Nanobody design against the Acadianvirus head-to-tail stopper

The target is the head-to-tail stopper protein from Acadianvirus, or possibly one domain of it. The site lies mainly on strands, with adjoining loops and a little helix, and mixes hydrophobic and charged side chains.

Target sequence: MKWHRDANGVYTSGPFTVQHHAHAGGFWTADGPHVKACSWPTKRQAQIDAGQAASARAADPNVTPVVGDVVMVSGTRRGQITAIMRGDREPLYCIVFARGRKLCLFRREIEVIVP

Starting nanobody (VHH): QVQLQESGGGLVQAGGSLRLSCAASGGDVEDYIMAWFRQAPGKAREFAAGIRPLGITTDYEDSVKGRFTISRDNAKNTMYLQMNSLKPEDTAVYYCAAIDTRYYGSGRDEKDYDYWGKGTQVTVSS

Predicted complex (target, then binder):
Amino acid sequence: MKWHRDANGVYTSGPFTVQHHAHAGGFWTADGPHVKACSWPTKRQAQIDAGQAASARAADPNVTPVVGDVVMVSGTRRGQITAIMRGDREPLYCIVFARGRKLCLFRREIEVIVP
Amino acid sequence: QVQLQESGGGLVQAGGSLRLSCAASGGDVEDYIMAWFRQAPGKAREFAAGIRPLGITTDYEDSVKGRFTISRDNAKNTMYLQMNSLKPEDTAVYYCAAIDTRYYGSGRDEKDYDYWGKGTQVTVSS
């Protein structure tokens, strides 16, 4: 699971965030789909919590994707969901790939993976 | 601006095969929804086969299912229609068509397609 630190010191991976809270002696939280609402003493413990949620989501072929999810398409192309749109009969997931290429695909055309 | 050019049409005996090609120029169509429509003499133009971006999913009108195969070669910016077990009722002008990736419909309605080729004649004799 790949983590990126932003300008505000918040760590992100797909739809997940890990951040420090300075009050009450300092603690770390993870946020994202299926993440438990827990406080952790360390960044690593919060990242492990988010990683467990990410693994559970990737193991479920019927999981409902969210904006921020990292996906595999055609078994070879990795992208990230940036928007979810209504189609005629089913949602379309708008995905950004390398070099800024974009596609809007159906649920059956994507596989949610660990970020 | 994308431009589409069909080729591979012609005269063939019933039971025979043809492969149609649709070469795209003026832009990369890898990410487009593409389709073949056909218009038989005296009839409205109808959907025959469609292919979604990257070739992931294909769709066929019932009358051609099992006999026609749509495919694309994104490296050559070209879509194909392999037509097997041809019947006289397959006689038509075949058009390739394309829509960009912002499309939200089924891909079967000709009114949704932005780019069209000029068509290629397929004639199946008895």

Target and binder are modelled together, so every structure and outcome here is computed rather than measured. Residues are numbered sequentially along each chain, not by an antibody scheme. All substitutions are in the binder, and each trial is compared with the baseline, the best design so far.

Trial 1. D31W+S106H, in CDR1 and CDR3, gives higher predicted affinity. The starting nanobody has no reliable placement on the target, but this variant does. Its W31 lies against target F97, R101 and L103, a patch suited to a broad aromatic ring, while its H106 meets target R89 and F106. This trial cannot divide the credit, and both substitutions enter the baseline.

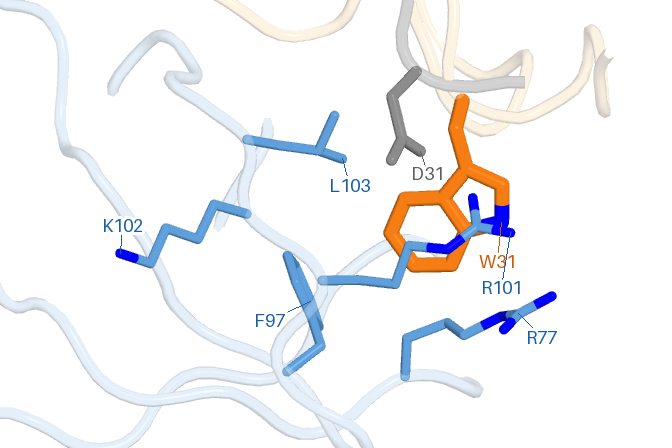
D31W beside target R77, F97, R101 and L103, with the old side chain gray, the new one orange and target residues blue. Throughout, dashed lines are the polar contacts of just the one model drawn; the discussion ignores those that don't recur across predictions.

Trial 2. With E30Y+R52S, in CDR1 and CDR2, predicted affinity is far lower, and the binder cannot be placed with confidence. In the baseline, binder E30 forms a salt bridge with target R77. Binder R52 forms another with target E109, rests on F106 and hydrogen-bonds to the C104 backbone. Both charges disappear, and serine is probably too short to replace arginine's contacts. The baseline stays.

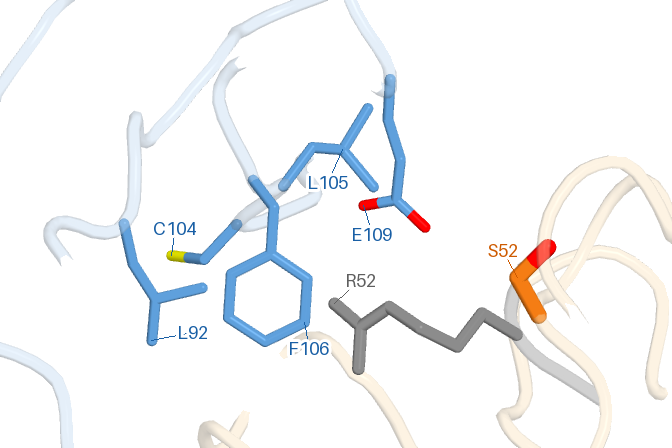
R52S laid onto the earlier design's pose, near target C104, F106 and E109.

Trial 3. Y32M+T101G, in CDR1 and CDR3, raises predicted affinity. Binder position 32 has no lasting target contact before or after. Binder T101 only grazes target K102 and L103, whereas G101 forms a backbone-to-backbone hydrogen bond with target C104, perhaps because glycine lets the loop approach more closely. Binder W31 also reaches target R77, and binder H106 gains a backbone hydrogen bond with target D88, although binder Y103 leaves target M85. Both substitutions are kept.

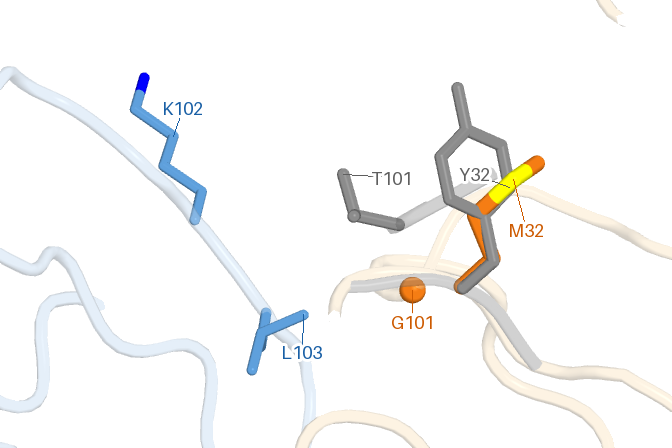
Y32M+T101G, with target K102 and L103.

Trial 4. L54I, in CDR2, leaves predicted affinity about the same. Isoleucine keeps leucine's contacts with target V73, R77 and L103 and adds F97, while binder I56 loses touch with target E109. This largely hydrophobic patch seems to accept either isomer. The baseline retains leucine.

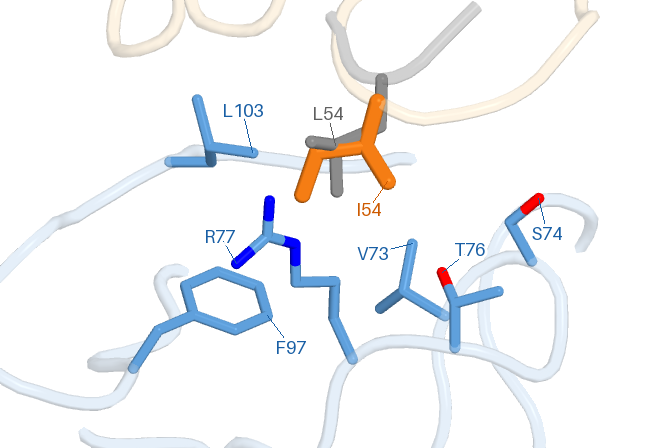
L54I among target V73, R77, F97 and L103.

Trial 5. For E30P+R102T, in CDR1 and CDR3, predicted affinity is lower. Proline gives up the salt bridge with target R77, and threonine just brushes target C104 where arginine lay against K102. The backbone hydrogen bonds from binder G101 to target C104 and binder H106 to target D88 also go. New contacts, binder L54 with target S74 and binder Y104 with target C104, apparently do not compensate. Neither substitution is kept.

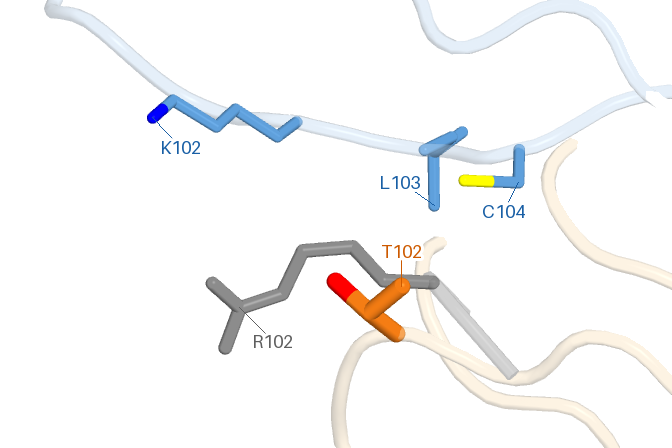
R102T beside target K102, L103 and C104.

Trial 6. E30S+T57I, in CDR1 and CDR2, makes little difference to predicted affinity. Serine loses the salt bridge with target R77. Isoleucine trades threonine's hydrogen bond to target E109 for packing against F106, R108 and E109. Binder R52 loses its salt bridge with target E109, and binder L54 exchanges target R77 for L105 and E109. Added packing may offset the lost polar contacts. The baseline is unchanged.

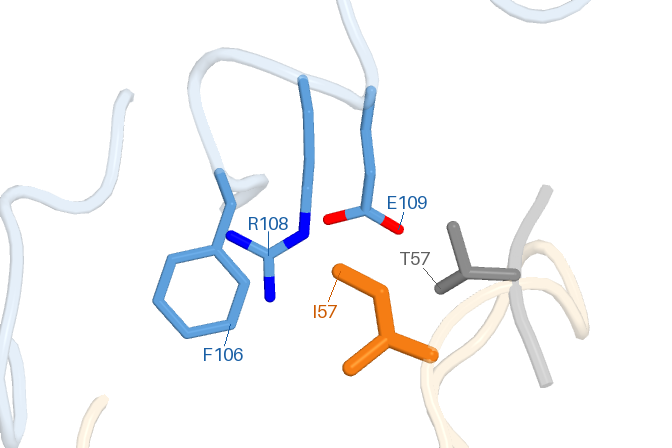
T57I near target F106, R108 and E109.

Trial 7. G101Y, in CDR3, lowers predicted affinity. Tyrosine finds no steady partner, and the backbone hydrogen bond with target C104 is lost. Binder R102 also leaves target K102, and binder H106 leaves target D88, though binder L54 and Y104 gain contacts. A bulky side chain probably keeps the loop from lying along the target strand. Glycine stays.

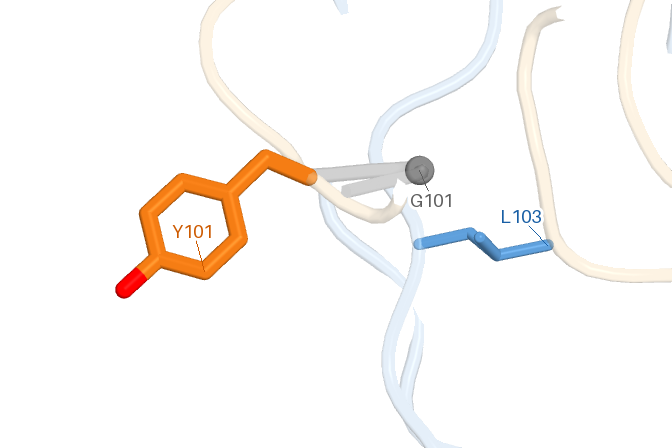
G101Y, with target L103.

Trial 8. After H106R, in CDR3, predicted affinity is essentially unchanged. Histidine rests against target D88 and R89, with a backbone hydrogen bond to D88. Arginine loses these contacts and brings its positive charge close to that of target R89. The contacts do not explain why this is tolerated. Histidine is retained.

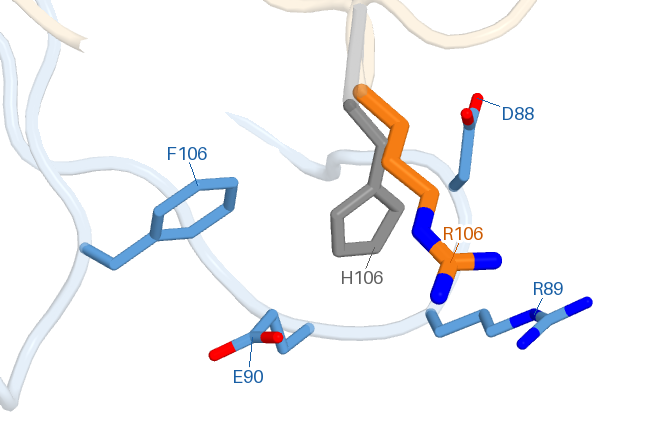
H106R near target D88, R89, E90 and F106.

Trial 9. P53L, in CDR2, gives far lower predicted affinity and no dependable model of the complex. Binder P53 sits against target L103 in the baseline. Leucine is also hydrophobic, so proline's compact shape or its restraint of the loop backbone is probably what matters. The substitution is dropped.

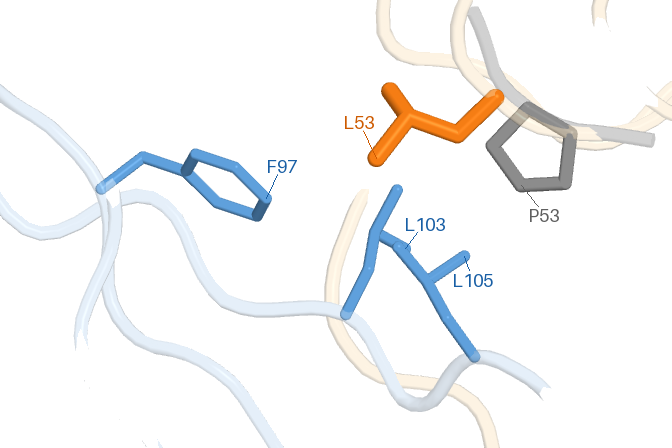
P53L beside target F97, L103 and L105.

Trial 10. With R52W+T57Y, both in CDR2, predicted affinity falls sharply, and the binder's placement becomes uncertain. In the baseline, both residues make polar contacts with target E109, and binder R52 also engages target F106 and the C104 backbone. Tryptophan lacks arginine's charge and flexibility, and the two rings may crowd this region. Neither is kept.

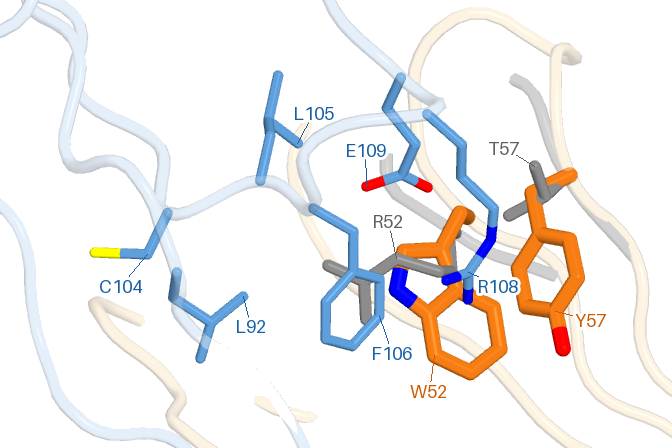
R52W+T57Y laid onto the earlier design's pose, near target C104, F106, R108 and E109.

Trial 11. P53L+T57Y, both in CDR2, makes predicted affinity much lower. No convincing complex remains to show binder position 53 against target L103 or binder position 57 bonded to target E109. Because P53L alone has a similar effect, this says little about the tyrosine. The baseline stands.

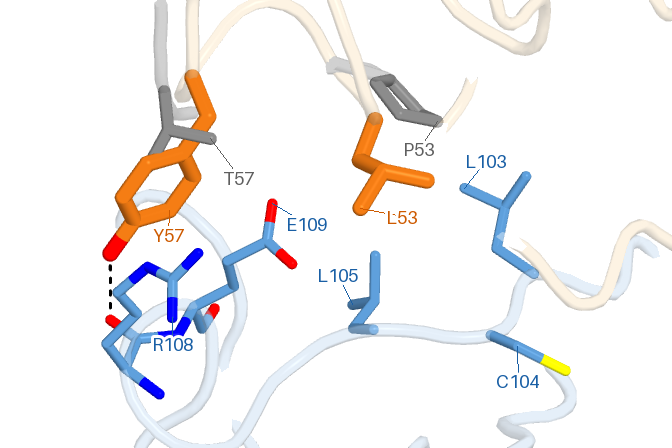
P53L+T57Y, with target L103, L105, R108 and E109.

Trial 12. Y104V, in CDR3, yields higher predicted affinity. Tyrosine contacts target L92, whereas valine settles against target M85 and C104. A small hydrophobic side chain plausibly fits better beside these sulfur-containing residues. The gain comes even though binder H106 loses its backbone hydrogen bond with target D88. Valine joins the baseline.

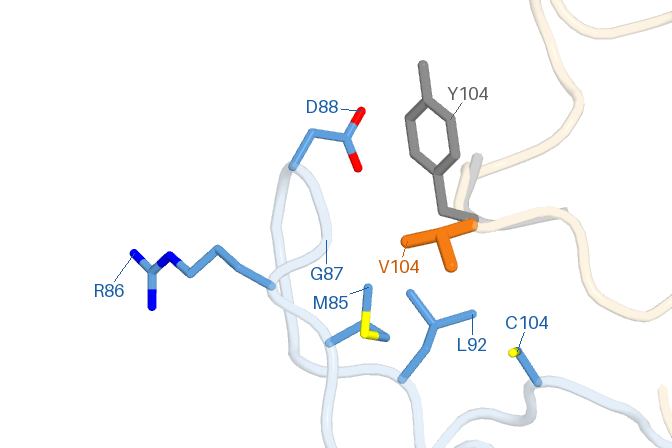
Y104V among target M85, D88, L92 and C104.

Trial 13. With R102T+D114K, both in CDR3, predicted affinity holds about level. Threonine keeps arginine's contact with target K102 and adds L103, while binder position 114 makes no stable contact with either charge. This tolerance hints that E30P causes the drop in trial 5, though the baselines differ and neither trial isolates R102T. The pair is not adopted.

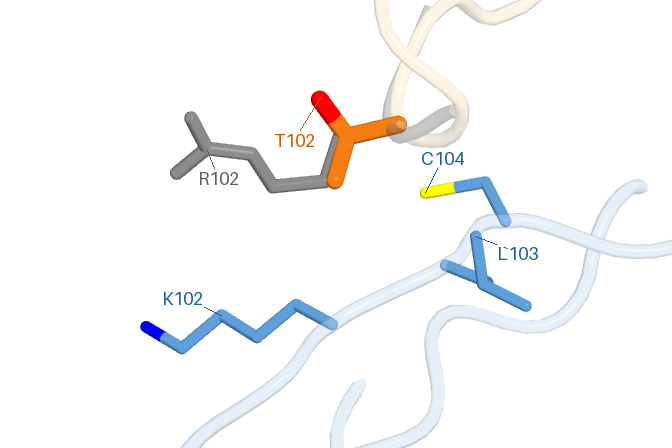
R102T, with target K102, L103 and C104.

Trial 14. I99V+D114K, both in CDR3, gives much the same predicted affinity. Neither position steadily touches the target before or after, which probably explains why a shorter side chain and a reversed charge matter so little. The baseline stays.

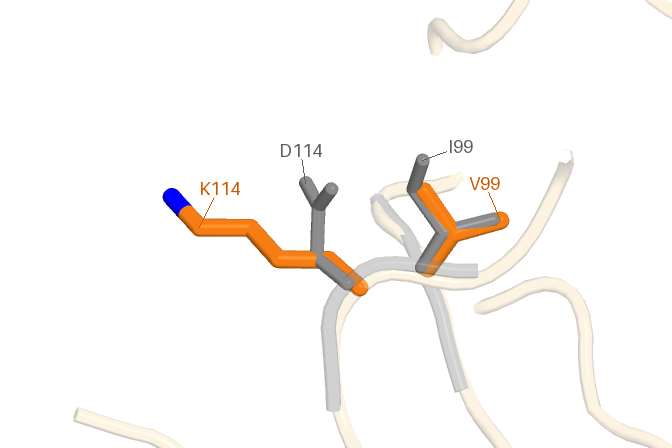
I99V+D114K, with no target residue close enough to draw.

Trial 15. For G101I+R102W, both in CDR3, predicted affinity is far lower. Tryptophan extends arginine's contact with target K102 to C94 and C104, and binder V104 reaches target L92. Isoleucine, however, loses the backbone hydrogen bond with target C104 and makes no lasting contact. Together with trial 7, this points to the loss of glycine, although tryptophan may contribute. Both are discarded.

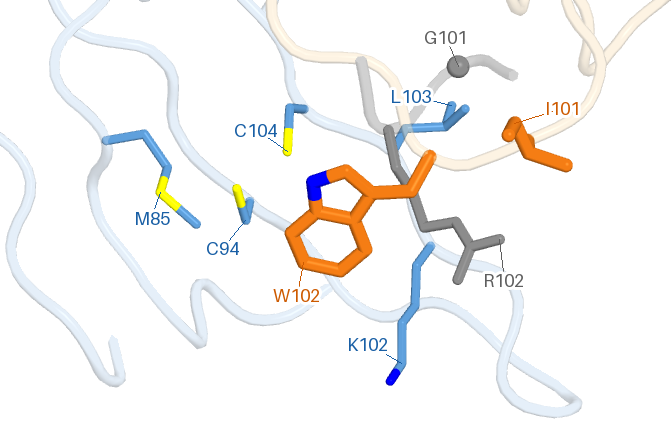
G101I+R102W near target C94, K102, L103 and C104.

Trial 16. W31D, restoring the starting CDR1 residue, lowers predicted affinity. Aspartate forms a salt bridge with target R101 and still touches L103, but gives up target R77 and F97. Binder P53 and V104 gain contacts with target L105 and L92, respectively. Broad aromatic packing appears to be worth more here than a charge pair, so tryptophan stays.

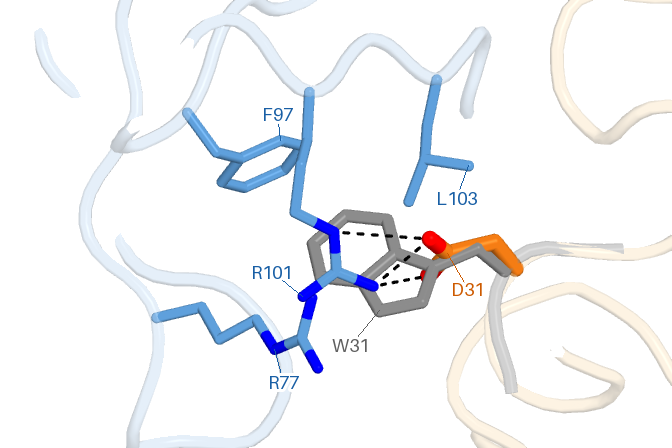
W31D beside target R77, F97, R101 and L103.

The best design overall comes from trial 12 and carries D31W+Y32M+T101G+Y104V+S106H. Its predicted affinity is far higher than that of the starting nanobody, and its interface is modelled with moderate confidence.

Final sequence: QVQLQESGGGLVQAGGSLRLSCAASGGDVEWMIMAWFRQAPGKAREFAAGIRPLGITTDYEDSVKGRFTISRDNAKNTMYLQMNSLKPEDTAVYYCAAIDGRYVGHGRDEKDYDYWGKGTQVTVSS

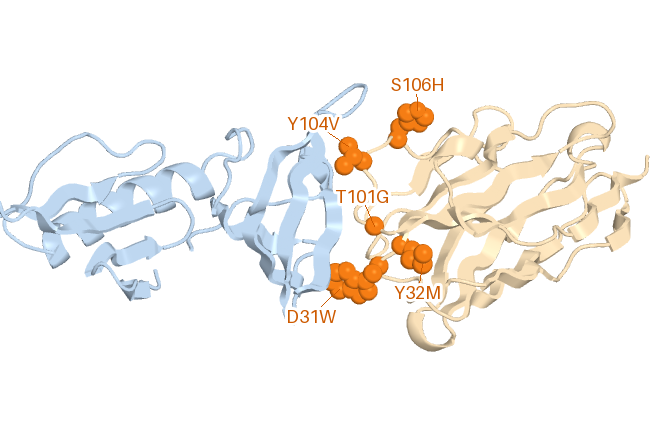
The whole final complex, with the target pale blue, the binder pale orange and side chains that differ from the start as orange spheres.

Against this target, the predictions favor a binder that gathers all three CDRs around the strand carrying target L103 and C104. In CDR1, they favor a large aromatic at position 31, covering target R77, F97, R101 and L103. Nearby, binder D28 and E30 pair with target R101 and R77, though the latter salt bridge appears replaceable.

In CDR2, they favor proline at 53 and accept leucine or isoleucine at 54, with binder I56 extending the packing over target V73 and L105. Arginine at 52 also looks important, with its reach to the target C104 backbone, F106 and E109, but it is only ever replaced alongside another residue.

In CDR3, they favor glycine at 101, for backbone pairing with target C104, and a compact hydrophobic residue at 104, against target M85 and C104. Binder positions 99, 102, 106 and 114 tolerate some change. The predictions argue against bulk at binder 101, aspartate at 31 and disturbing the binder's R52 and P53 pair.